The target is the bacterial small ribosomal subunit protein uS4, or possibly one domain of it. The site examined here spans several of its helices and neighboring loops, and the binder is a 70-residue minibinder with two helices.

Target sequence: MYGLLEKQFRGYFEKADQKKGITGTNLLLYLERRLDNMIYRLGFANSRNEARQLIRHNHFSVNGKKVNIPSYLVNVGDVIEIAEASRGNNKIVEAMETVARRGIPQWLELEQENFRGKVKMFPAREELTMPIQEQLVVELYSK

Starting binder sequence: QSSSSSKKEKIIRFYRFLLREAEYILRYDDDAADDDDDDDDGGGEDEENRRILREMMQQLRQELEAFLNQ

Predicted complex (target, then binder):
């Protein structure tokens, strides 16, 4: 599997982490906490670009308040809901059908029947770096 | 070239990837800020979030420079 490669990537992060704290991990966490990313991860949009457009048009609320800022940073315990008027939106419905098959990240909770998601915790360091490392490996190494 | 420099090369690529993704997001946020027809209450919060992102990018650049000088 990725046994040897995983050790190499783990070493990169440990070295960087020890010298300057967790700057790379903090940046990744910051990007993952954006509302536009949350909407995509919860399956309320098919892409982050679509999520940004939907957010700007007031299709979502956070903790009962409408938020139209794609860069809004979610916190643990935040509840993200699709506005009632928006629950029939074709783009949102289509996205929710797609995610129902694939699932969502462990650090999120989806109540699809109630058109809401919740931030259970922040993602673990490995969850932040695994998709990027896999992308880099595929591009550089996949042959 | 293929041993210790390969490890350094992967670390450099990872840092540059992070900076590139953050720059892309920052340019998108800047374009959204030009949407003046909303006159929204969230404008100050969006500027704070852009400032935070710029600060994190600057710190990551400094770490990359320090790493490259080793």

All structures and binding effects here are model predictions, so experiments might show something different. Each mutant is built from and compared with the reference, the best design so far.

## Mutant 1

What do R13Q and F14Y do in the binder's first helix?

They are predicted to leave the complex about as stable as before, so the starting design remains the reference. One edit removes a charge and the other adds a hydroxyl, but the model cannot place either design reliably on the target.

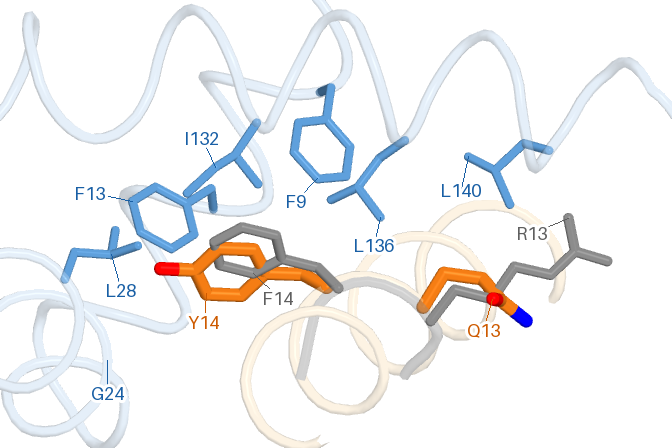
R13Q and F14Y near target F9, F13, L28 and I132, with old side chains gray, new ones orange and target residues blue. The close-ups each come from a single predicted structure, whose polar contacts are dashed; the text follows the consensus of the predictions, so the two can differ.

## Mutant 2

How do L53W and Q59Y, two aromatic additions to the second helix, fare?

The pair is predicted to destabilize the complex and is dropped. The binder's placement stays uncertain, so no contact explains the loss.

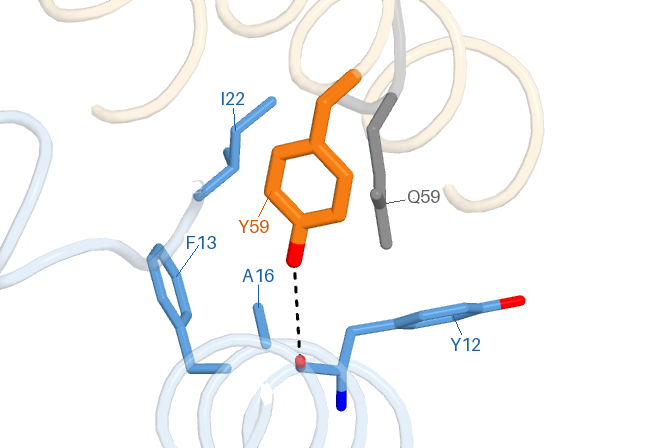
Q59Y near target Y12, F13, A16 and I22, with the old binder overlaid on the new pose.

## Mutant 3

What follows when E45R and E63A replace two acids in the second helix?

These edits are predicted to destabilize the complex and are not kept. The binder becomes less negative, but without a dependable pose the loss cannot be traced to charge.

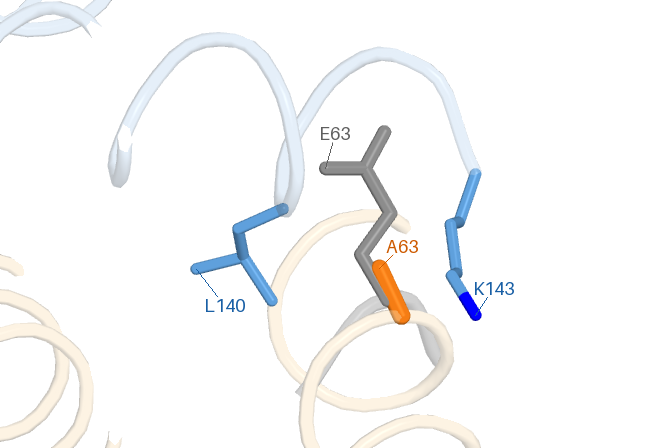
E63A near target L140 and K143, with the old binder overlaid on the new pose.

## Mutant 4

What is the effect of I52Q and M56V, one turn apart in the second helix?

Together they are predicted to destabilize the complex, and both are discarded. Glutamine is more polar than isoleucine, and valine suits helices less than methionine does, though no reliable contacts support either explanation.

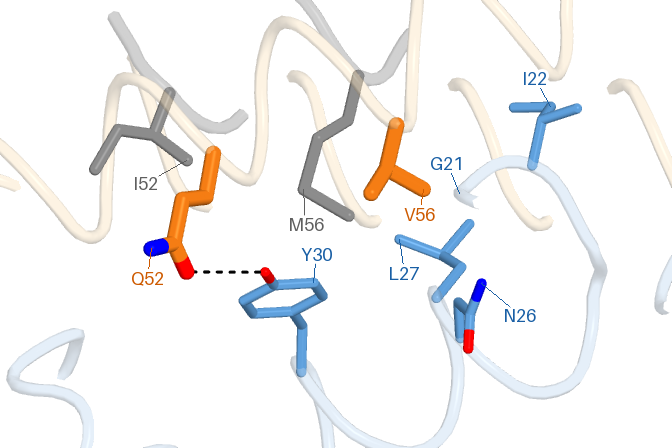
I52Q and M56V near target N26, L27 and Y30.

## Mutant 5

How does the binder respond to D35W in its loop and M56Y in its second helix?

Predicted stability hardly changes, and the reference stands. Contacts do emerge: binder Y56 rests against target N26, L27 and Y30, while binder W35 grazes target R56. An aromatic ring apparently fits at 56, without a net benefit in this pairing.

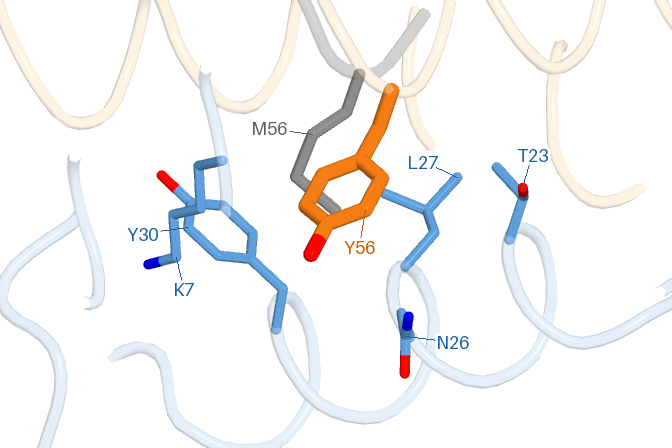
M56Y beside target T23, N26, L27 and Y30.

## Mutant 6

What happens with K7M in the first helix and L53P in the second?

This mutant is predicted to destabilize the complex and is set aside. Proline may disrupt the helix, but neither design docks convincingly enough to show a cause.

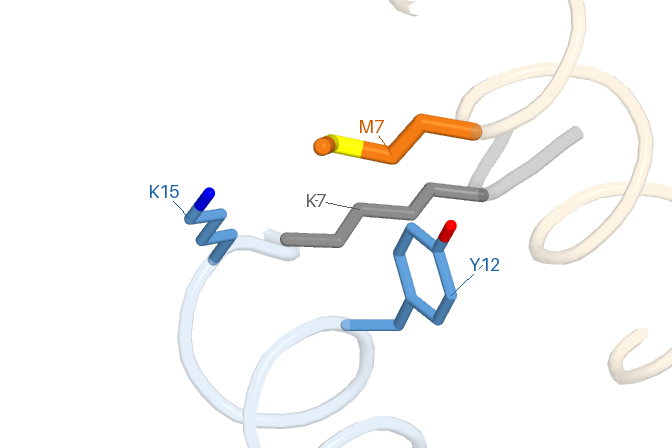
K7M near target Y12 and K15.

## Mutant 7

What comes of E21Q in the first helix, with G42Q and Q59K in the second?

The three are predicted to stabilize the complex greatly, and this mutant becomes the reference.

The binder now has a defined placement. Its Q42 hydrogen-bonds to the backbone of target K66 and N68 and lies against target V67 and I69. Binder K59 only brushes target T23, and binder Q21 has no consistent partner. Glutamine's amide can reach an exposed loop backbone where glycine offers no side chain, which makes G42Q a plausible contributor, although it is not tested alone.

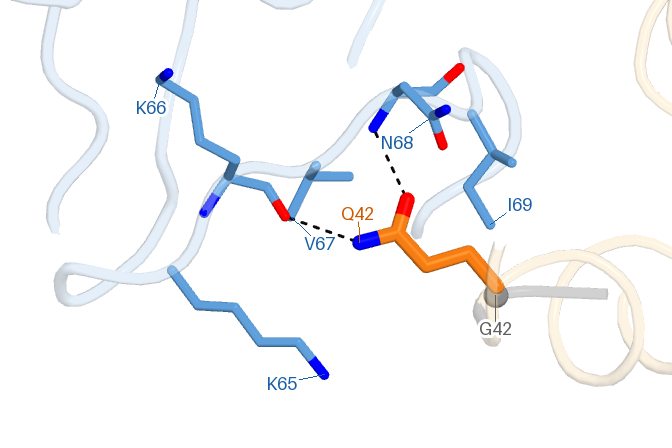
G42Q beside the target loop from K65 to I69.

## Mutant 8

Where do F17W and L18R in the first helix, plus K59H in the second, take the design?

They are predicted to destabilize the complex severely, and none is retained. In the reference, binder F17 contacts target I132 and Q135, binder L18 contacts target G24 and L28, and binder K59 skims target T23. The mutant has no trustworthy pose. Arginine on the nonpolar patch under position 18 may be costly, as may the larger ring at 17.

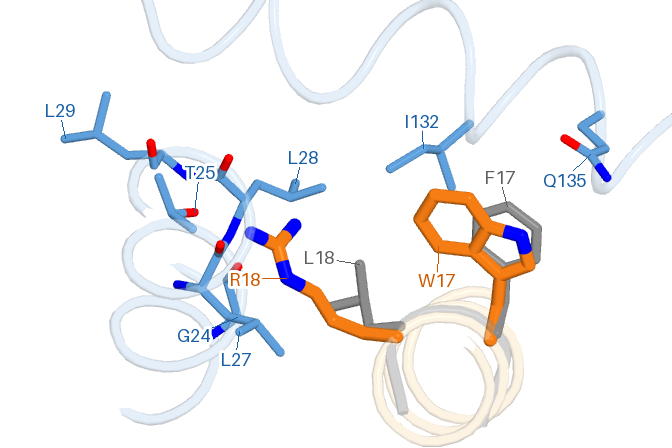
F17W and L18R near target G24, L28, I132 and Q135, with the mutant overlaid on the earlier pose.

## Mutant 9

What do A22M and Y28S do in the first helix?

A large destabilization of the complex is predicted, so the reference holds. Binder A22 sits against target L27 and binder Y28 against target R52, whereas the mutant can no longer be placed with confidence. Methionine may crowd a space suited to alanine, and serine may be too short to reach the target arginine.

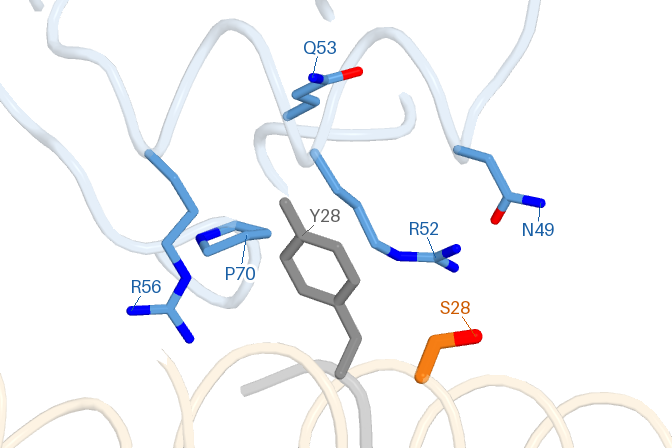
Y28S near target N49, R52, Q53 and R56.

## Mutant 10

How do Y15E in the first helix and E45I in the second work out?

They are predicted to stabilize the complex, and both enter the reference.

Binder Y15 only grazes target K20 and G21, whereas E15 forms a salt bridge with that lysine. Binder I45 keeps the contact E45 has with target I69, now a match of two nonpolar side chains, but gives up target Y72. The binder also repositions, bringing its F14 and L60 against target G24 and its L18 against target L27. Any of these changes could contribute.

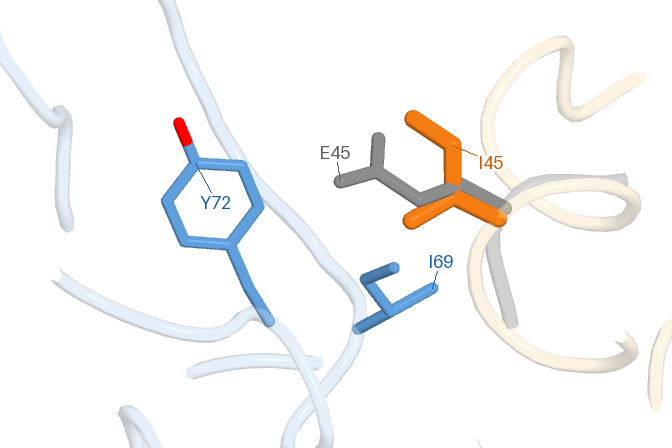
E45I beside target I69 and Y72.

## Mutant 11

What results from E15L and E63V, one in each helix?

The edits are predicted to destabilize the complex sharply and are rejected. Binder E15 pairs with target K20, and binder E63 hydrogen-bonds to target T23. Neither replacement side chain can make such polar interactions, which may be why the pose becomes uncertain.

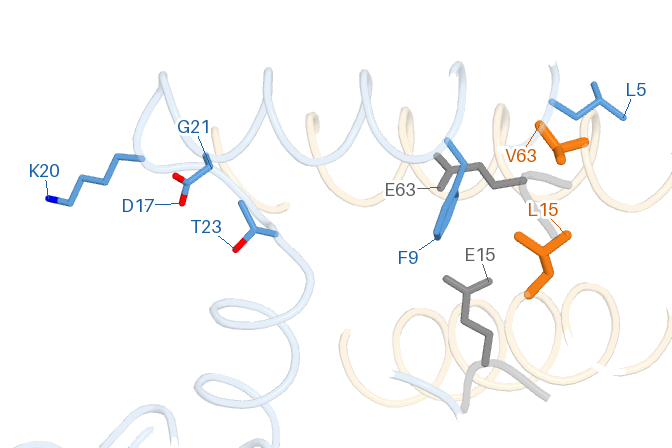
E15L and E63V near target D17, K20, G21 and T23.

## Mutant 12

What about E15D in the first helix, with L53R and M56R in the second?

This combination is predicted to destabilize the complex heavily and goes no further. In the reference, binder L53 leans on target Y30, and binder M56 on target N26, L27 and Y30. The mutant lacks a settled pose. Two arginines probably suit this largely nonpolar patch poorly, and the shorter aspartate at 15 may not reach target K20.

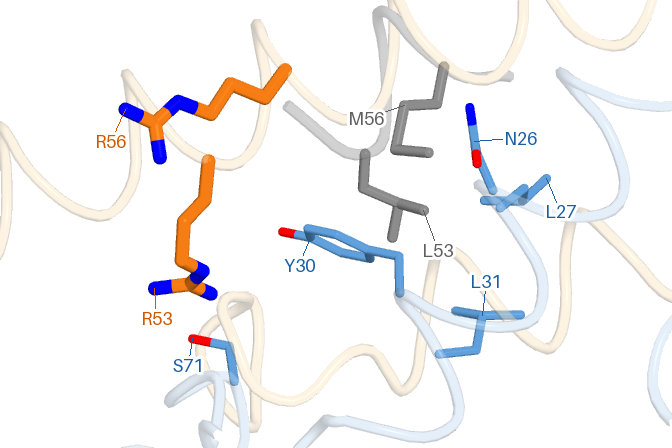
L53R and M56R near target N26, L27, Y30 and L31, with the mutant overlaid on the earlier pose.

## Mutant 13

How does the complex take F17R in the first helix, with D46Q and E63K in the second?

The trio is predicted to destabilize it greatly, leaving the reference in place.

Binder F17 contacts target I132 and V137, but R17 merely brushes V137. Binder Q46 stays against target I69 without the hydrogen bond D46 makes to target S71. Binder K63 loses the hold E63 has on target T23. Binder F14, I45 and K59 also lose contacts, so the damage appears spread over both helices.

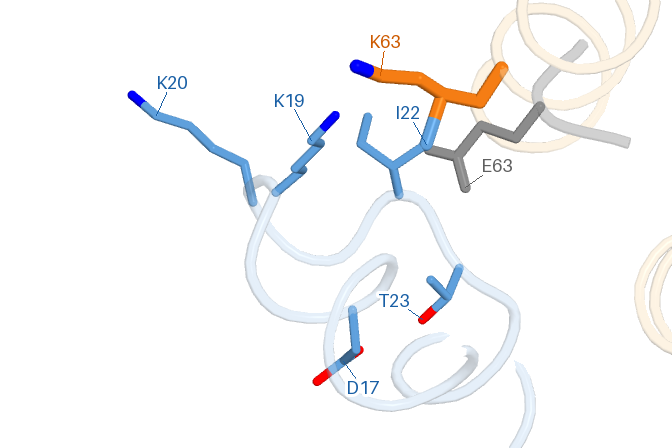
E63K near target D17, K19, K20 and T23.

## Mutant 14

What changes with F17Y in the first helix and I52T in the second?

Predicted stability is essentially the same, and the reference is unchanged.

Binder Y17 keeps target I132, trades V137 for L136 and E139, and hydrogen-bonds to target Q135. Binder T52 touches target Y30, as I52 does. Elsewhere, binder F14 moves from target G24 to T129, and binder D40 loses its hydrogen bond to target N68. The gains and losses may simply cancel.

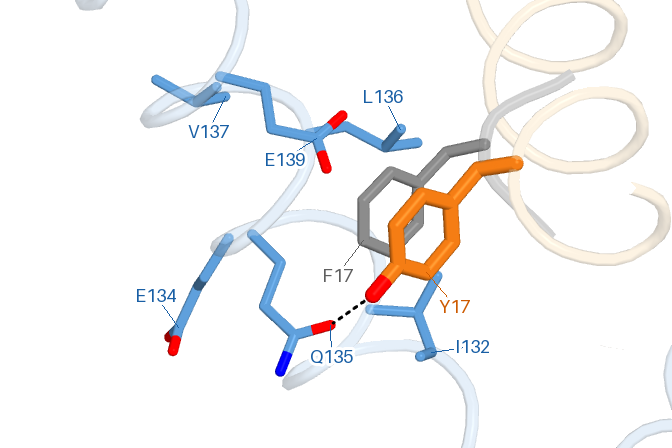
F17Y beside target I132, Q135, L136, V137 and E139.

## Mutant 15

What happens when I52T is paired with Y28R in the first helix?

This pair is predicted to stabilize the complex and is carried into the reference.

Binder Y28 lies against target N49 and R52. Binder R28 keeps only R52, adding a backbone hydrogen bond despite the two nearby positive charges. Binder T52 stays on target Y30, and binder Q70 gains a hydrogen bond to target K20. The contacts of binder F14 with target G24 and binder D40 with target N68 disappear. Since I52T brings no gain alongside F17Y, Y28R is the likelier contributor, though it is never tested alone.

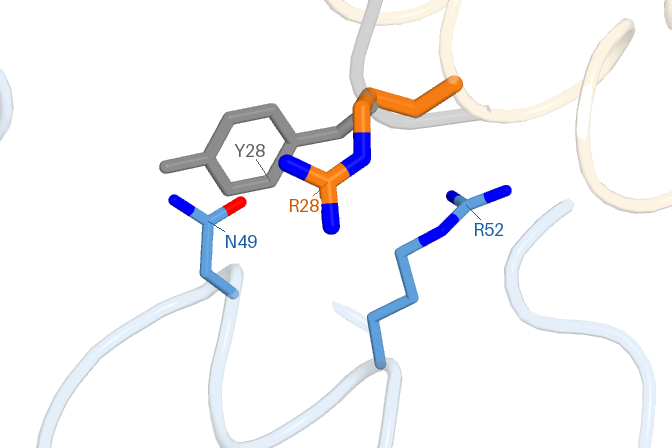
Y28R beside target N49 and R52.

## Mutant 16

What do Y24V and I25A in the first helix, with Q42S in the second, bring about?

They are predicted to destabilize the complex markedly, and all are discarded.

Binder V24 loses the hydrogen bond from Y24 to target N49. Binder A25 keeps target R34 but no longer reaches L31. Binder S42 retains only target I69, losing V67 and the bonds to the K66 and N68 backbone. The binder slides, and its L18 and N49 leave target L27 and L73, respectively. New contacts from binder F17 to target I132 and binder A22 to target L27 apparently cannot make up for three shortened side chains.

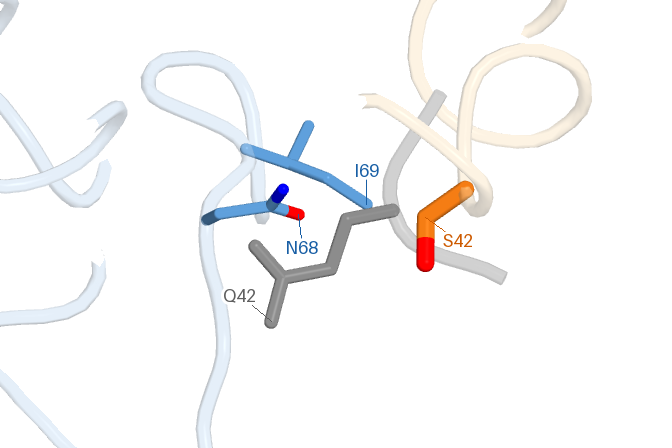
Q42S near target N68 and I69, with the old binder overlaid on the new pose.

## The final design

The best design is mutant 15, which carries Y15E, E21Q, Y28R, G42Q, E45I, I52T and Q59K. It is predicted to form a far more stable complex than the starting binder, with a confidently modelled interface.

Final binder sequence: QSSSSSKKEKIIRFERFLLRQAEYILRRDDDAADDDDDDDDQGGIDEENRRTLREMMQKLRQELEAFLNQ

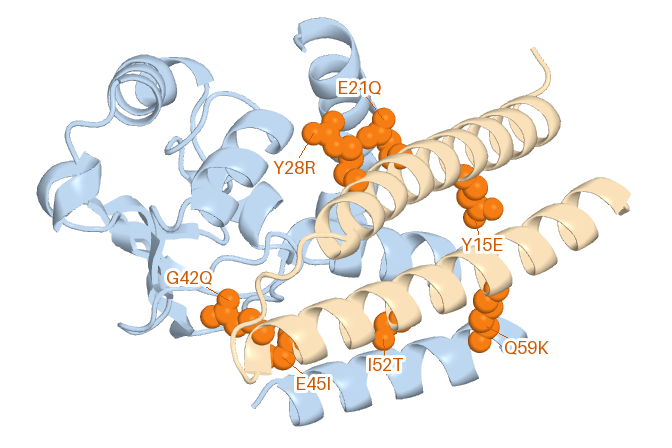
The final complex, with the target pale blue, the binder pale orange and side chains that differ from the start as orange spheres.

## What this target wants

The predictions favor a largely nonpolar center. Binder F14, L18, I25, L53, M56 and L60 cover the surface around target G24, L27, L28, Y30 and L31. Binder 17 suits phenylalanine or tyrosine near target L136, while 52 tolerates isoleucine or threonine against target Y30.

Around that center, they favor polar side chains with enough reach. Binder Q42 bonds to the backbone of target K66 and N68, with binder I45 against target I69. Binder Y24, D46 and E63 hydrogen-bond to target N49, S71 and T23, respectively, and binder R28 lies along target R52. Acids meet the target's basic residues: binder D29 with R34 and R52, D35 with R56, and D41 with K65. Binder E15 also belongs to the favored design, though its salt bridge to target K20 is absent from the final model.

The predictions disfavor arginine at binder 17, 18, 53 or 56, replacing the glutamates at 15 and 63, and small side chains at 24, 25, 28 or 42. These edits all come in combinations, so each warning is an inference from the group.